# Editing a nanobody against a bacterial DUF1330 domain-containing protein

Target, a DUF1330 domain-containing protein from Bacteria: MAAYAIGRLQMRDPSWLAEYGPKTAALVEKHGGKYVVRGGAMERLEGEGDLPSVVVVLEFPSMEQAKAWYNDPEYEPMIKLRQGGSDLDLVLVEGL

Starting nanobody, numbered sequentially along its chain: QVQLQESGGGLVQAGGSLRLSCAASGNIKHIYFEGWYRQAPGKEREFVAGIFLGVLTDYADSVKGRFTISRDNAKNTVYLQMNSLKPEDTAVYYCAVFDGGTSDPDSSYSYWGQGTQVTVSS

Every structure here, and every gain, loss or lack of change, is a computational estimate rather than a measurement.

## p.Leu53Ile/p.Val55Ile/p.Asp58Arg

What happens when the starting binder's CDR2 receives two isoleucines and a charge reversal?

Prediction: Affinity is lower, so the starting design remains the parent sequence, the one that receives further edits. Originally, binder Leu53 lies against target Arg38 and Val54, Val55 against target Gly40, and Asp58 against target Pro14. The variant has no reliable modelled placement, so no single edit can be blamed.

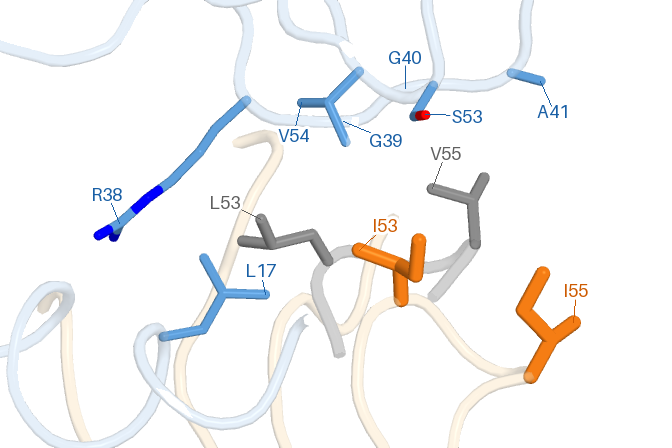
The p.Leu53Ile/p.Val55Ile edits near target Arg38, Gly40 and Val54, with old side chains gray, new ones orange and target residues blue. Each close-up shows one of several predicted models, with close polar atoms joined by dashes; the text follows the consensus of the predictions, so the two can differ.

## p.Leu53Phe/p.Gly100Tyr

How does the binder respond to new aromatic rings in CDR2 and CDR3?

Prediction: The variant outperforms the parent sequence in silico and replaces it. As the binder shifts, Phe53 loses leucine's backbone hydrogen bond to target Gly40 but adds contact with Leu17 and Gly39. Where glycine only grazed target Ala25, Tyr100 covers Gly21, Pro22 and Ala25, and its backbone hydrogen-bonds to Arg38. Both rings plausibly bury more nonpolar surface.

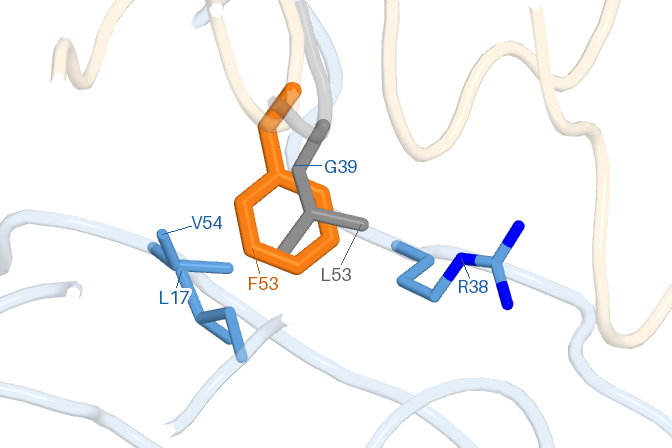
The p.Leu53Phe edit beside target Leu17, Arg38, Gly39 and Val54.

## p.Phe53Arg/p.Tyr100Asp

What if those two positions carry charges?

Prediction: The variant is far less likely to bind, by the model, and is dropped. No dependable complex emerges. Charged groups are costly to bury, so they may suit neither the patch around target Leu17 and Val54 nor the helix face at Pro22.

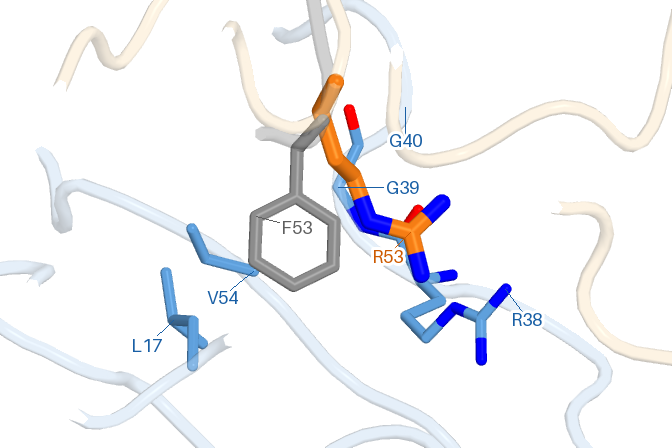
The p.Phe53Arg edit, laid onto the parent's pose, near target Leu17, Arg38 and Val54.

## p.Val55Tyr/p.Asp58Gly/p.Pro105Ser

Where do a tyrosine and a glycine in CDR2, with a serine in CDR3, take the design?

Prediction: These edits are expected to enhance affinity and are carried forward. Val55 hardly reached target Ser53, whereas Tyr55 hydrogen-bonds to its backbone. Gly58 gives up most contact with target Pro14 and Ser15 but removes a negative charge near Asp13, probably easing repulsion. Position 105 makes no lasting contact either way.

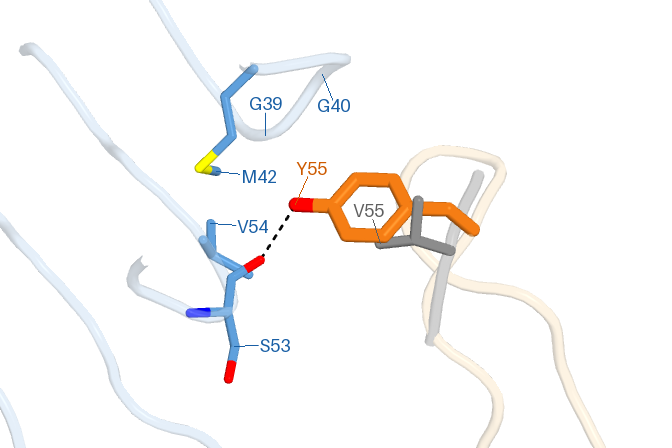
The p.Val55Tyr edit near target Gly40, Ser53 and Val54.

## p.Phe52Leu/p.Tyr55Leu/p.Gly58Arg

How does CDR2 fare with two leucines and an arginine?

Prediction: Predicted affinity is much lower, and the parent sequence stays. The variant cannot be placed reliably. Phe52 had covered target Pro14, Leu17 and Ala18, which a smaller leucine may do less well, and Leu55 lacks a hydroxyl for bonding to target Ser53. Arg58 also adds bulk near target Pro14.

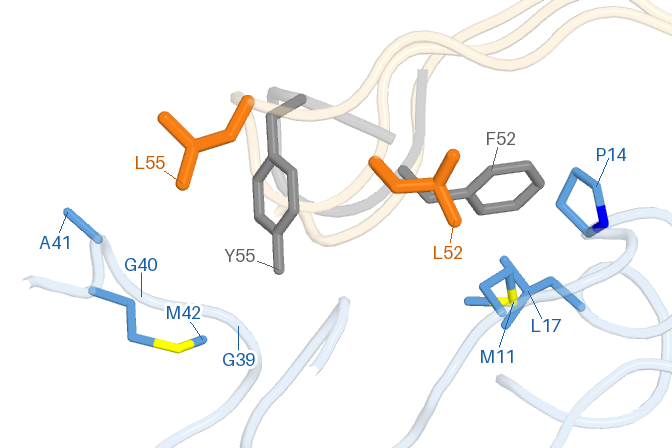
The p.Phe52Leu/p.Tyr55Leu edits near target Pro14, Leu17 and Gly40.

## p.Tyr32Ile/p.Phe52Tyr

What follows when CDR1 trades a tyrosine for isoleucine and CDR2 gains a hydroxyl?

Prediction: The variant underperforms by a wide margin in silico and is set aside. Its binding arrangement is uncertain. In the parent sequence, Tyr32 hydrogen-bonds to the backbone of target Leu17 and Gly21, which isoleucine's side chain cannot do. Tyr52 may also bring a polar group into a largely nonpolar contact.

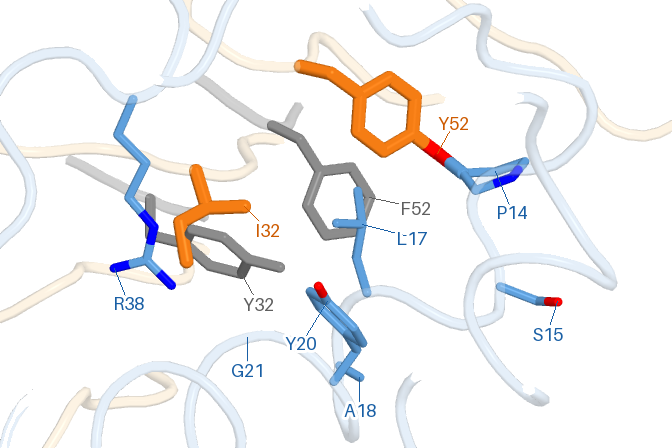
The p.Tyr32Ile/p.Phe52Tyr edits near target Pro14, Leu17 and Gly21.

## p.Ser108Leu

What does one serine-to-leucine edit in CDR3 do?

Prediction: It is expected to enhance affinity greatly, and it joins the parent sequence. Ser108 had no persistent contact, but Leu108 rests on target Gly21 and Pro22. Glycine leaves room on the helix surface, and leucine probably fills it while shielding the neighboring proline ring from water. Binder Tyr59 also gains a backbone hydrogen bond to target Ser15.

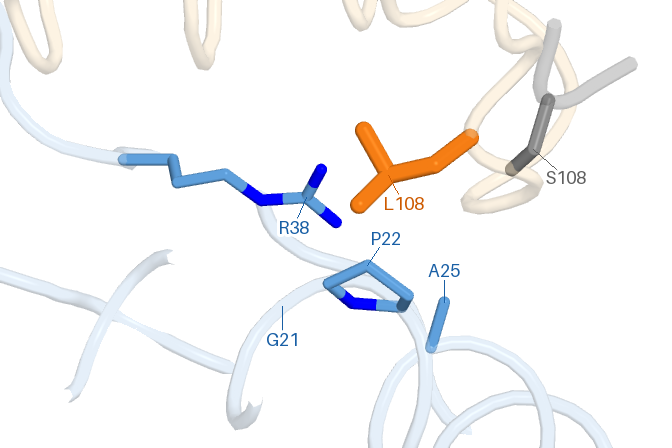
The p.Ser108Leu edit beside target Gly21, Pro22, Ala25 and Arg38.

## p.Phe53Met/p.Tyr59Ile/p.Asp106Glu

What comes of two aliphatic replacements in CDR2 and a longer acid in CDR3?

Prediction: The combination is expected to reduce affinity and is not kept. Met53 retains target Leu17 and Val54 but loses Arg38 and Gly39. Glu106 loses aspartate's salt bridge to target Arg38 and touches the like-charged Glu29. Either change could matter, while Ile59 preserves the backbone bond to target Ser15.

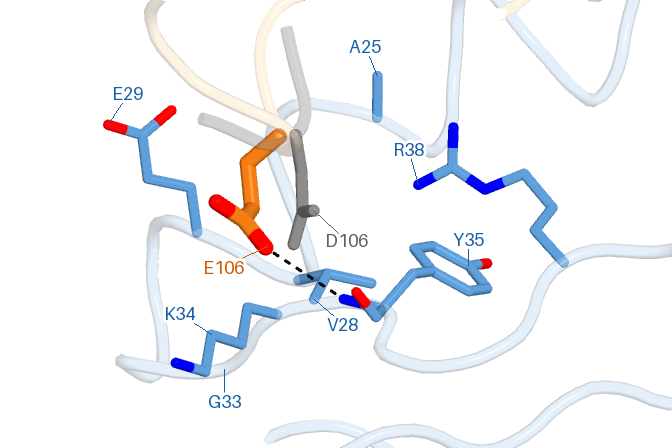
The p.Asp106Glu edit near target Glu29, Lys34, Tyr35 and Arg38.

## p.Tyr32Gly/p.Phe52Gly/p.Ser105Val

What is the effect of glycines in CDR1 and CDR2 alongside a valine in CDR3?

Prediction: By the model, binding is much less likely, so the parent sequence stands. No convincing placement is found. The glycines remove two rings that covered the target helix from Pro14 to Gly21, a likelier cause than replacing Ser105, which only brushed target Glu29.

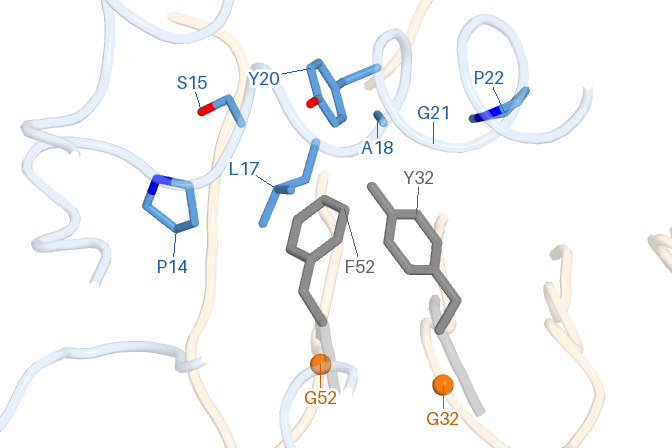
The p.Tyr32Gly/p.Phe52Gly edits, laid onto the parent's pose, near target Pro14, Leu17 and Gly21.

## p.Phe52Met/p.Tyr100Lys/p.Ser105Asp

How do a methionine in CDR2 and two new charges in CDR3 compare with the parent sequence?

Prediction: Predicted affinity is far lower, and none is retained. Met52 keeps target Pro14 and Leu17 but loses Ala18. Tyr100 had leaned on and hydrogen-bonded to target Arg38, whereas Lys100 finds no steady partner. Asp105 sits close to target Glu29, where the two acids probably repel.

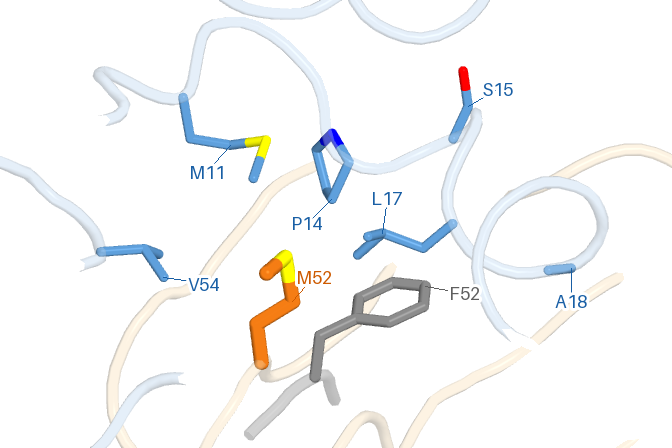
The p.Phe52Met edit beside target Pro14, Leu17 and Ala18.

## p.Tyr100Pro/p.Asp106Ser/p.Ser107Leu

What results from giving CDR3 a proline, a serine and a leucine?

Prediction: Predicted affinity is higher, making this the parent sequence. Pro100 nearly loses touch with target Arg38. Ser106 gives up the salt bridge to that arginine but bonds to it through the backbone, and keeps the hydrogen bond to target Tyr35. Unlike the serine before it, Leu107 reaches target Ala26 and Glu29, and binder Leu108 now meets Arg38 too. The added packing may outweigh the losses.

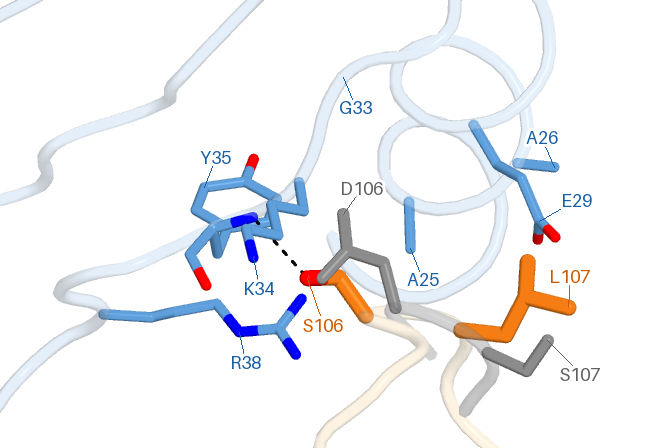
The p.Asp106Ser/p.Ser107Leu edits near target Ala26, Glu29, Tyr35 and Arg38.

## p.Glu34Met/p.Thr57Ile/p.Ser110Thr

How does the design respond to one edit in each CDR?

Prediction: Predicted affinity is about the same, and the parent sequence stays. Binder positions 34 and 110 make no lasting contact before or after, and position 57 only skims target Pro14. Elsewhere, binder Phe98 gains contact with target Ala18, while Lys64 loses a salt bridge to target Asp13.

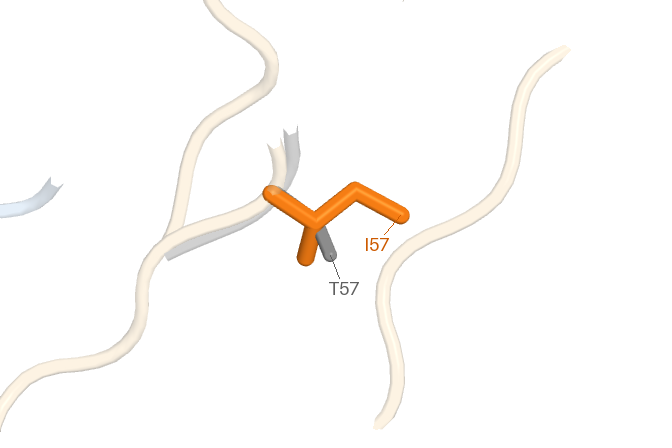
The p.Thr57Ile edit, with no target residue close enough to draw.

## p.Thr57Ile

What does this CDR2 edit do alone?

Prediction: It is essentially neutral in silico and is not adopted here. Threonine and isoleucine both scarcely reach target Pro14, so the extra hydrophobicity probably has little to act on.

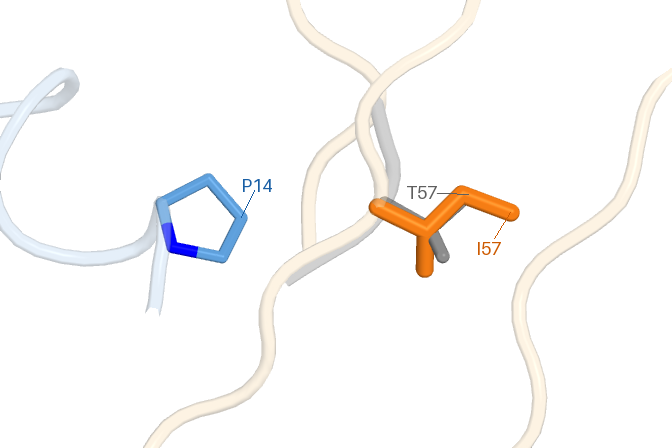
The p.Thr57Ile edit near target Pro14.

## p.Tyr32Trp/p.Thr57Tyr/p.Tyr59Met

What happens with tryptophan in CDR1, plus tyrosine and methionine in CDR2?

Prediction: The variant underperforms in silico and is discarded. Trp32 adds contact with target Pro22 but loses tyrosine's hydrogen bonds to the Leu17 and Gly21 backbone. Binder Leu107 and Leu108 lose target Ala26 and Gly21, respectively, perhaps displaced by the larger ring. Contacts at binder positions 57 and 59 are unchanged.

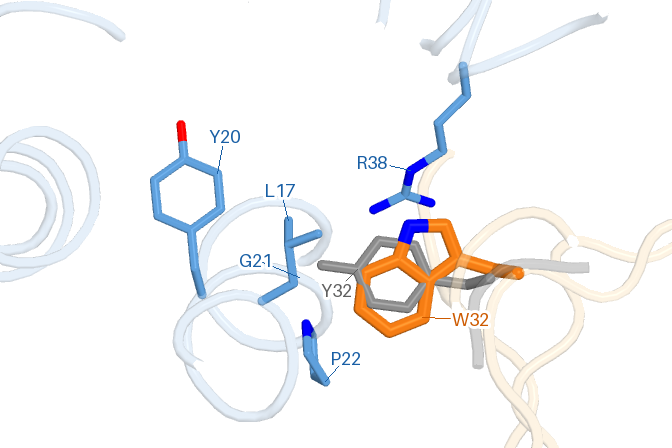
The p.Tyr32Trp edit beside target Leu17, Gly21, Pro22 and Arg38.

## p.Phe53Gln/p.Leu107Arg/p.Leu108Tyr

How does greater polarity in CDR2 and CDR3 play out?

Prediction: These edits are expected to reduce affinity sharply, leaving the parent sequence in place. Gln53 abandons the patch around target Leu17 and Val54, and Arg107 leaves target Ala26 and Glu29, although Tyr108 retains leucine's partners. The binder shifts, and its Tyr32 loses its hydrogen bonds to the helix. Lost nonpolar packing is a plausible cause.

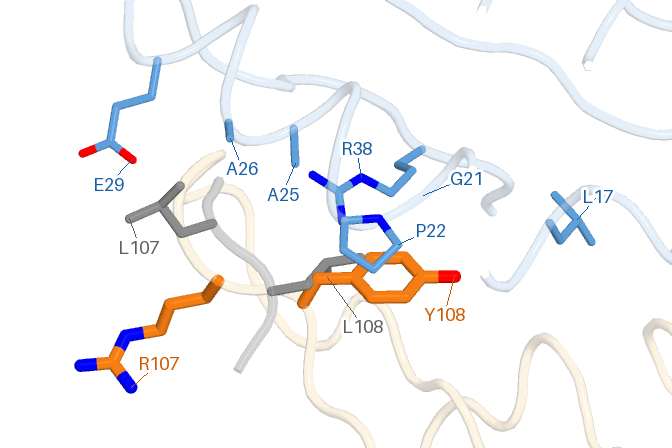
The p.Leu107Arg/p.Leu108Tyr edits near target Gly21, Pro22, Ala26 and Glu29.

## p.Lys29Ser

What is the effect of exchanging a CDR1 lysine for serine?

Prediction: Modelled affinity is roughly unchanged, and the edit is not kept. Neither side chain engages the target consistently, which probably explains the indifference.

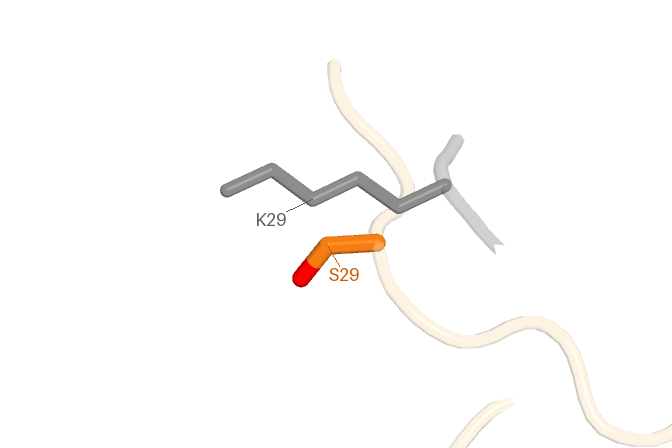
The p.Lys29Ser edit, with no target residue within drawing range.

## p.Ile31Val/p.Thr57Ile/p.Asp99Lys

What if p.Thr57Ile comes with a smaller CDR1 side chain and a CDR3 charge reversal?

Prediction: The variant is more likely to bind, by the model, and becomes the parent sequence. The contacts do not explain this: binder positions 31 and 99 have no steady partners, and 57 still just grazes target Pro14. Since p.Thr57Ile alone is neutral, the other edits or the combination presumably matter.

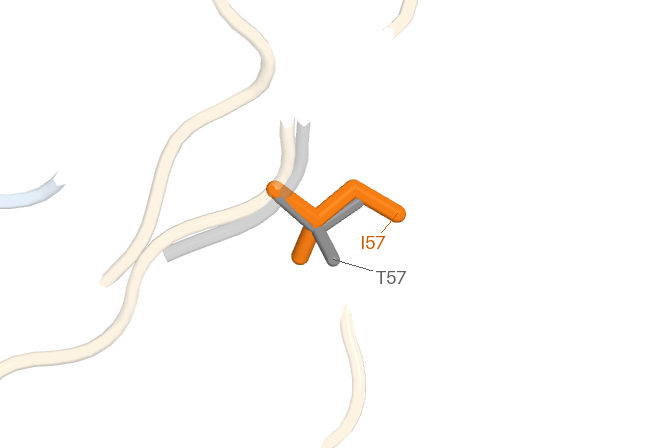
The p.Thr57Ile edit, shown without target residues because none is near enough.

## What this target wants from a binder

That last variant is the best overall, with a confidently modelled interface and far higher predicted affinity than the start: QVQLQESGGGLVQAGGSLRLSCAASGNIKHVYFEGWYRQAPGKEREFVAGIFFGYLIGYADSVKGRFTISRDNAKNTVYLQMNSLKPEDTAVYYCAVFKPGTSDSSLLYSYWGQGTQVTVSS

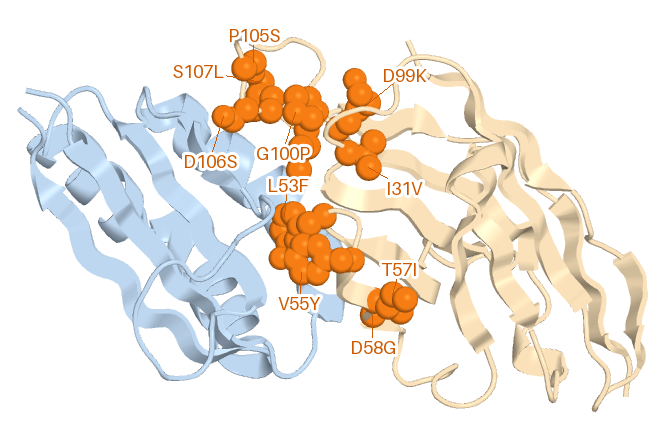
The final complex, with the target pale blue, the binder pale orange and side chains that differ from the start as orange spheres.

The predictions favor nonpolar coverage of the target's helical surface from Pro14 to Glu29. Binder Phe52 covers Pro14, Leu17 and Ala18, while Phe53 bridges Leu17, Arg38, Gly39 and Val54. Leu108, the only edit shown to improve predicted affinity alone, covers Gly21 and Pro22, and Leu107 extends the coverage to Ala26 and Glu29. Binder Phe47, Leu56 and Phe98 add further packing.

They also favor polar groups that meet the target's backbone: Tyr32 at Leu17 and Gly21, Tyr55 at Ser53, and Ser106 at Tyr35. Binder Lys64 supplies a salt bridge to target Asp13.

The model argues against replacing Tyr32 or Phe52, putting polar or charged side chains at binder positions 53 and 107, and placing acids near target Asp13 or Glu29. These cautions come from combined edits, so each position's individual share remains uncertain.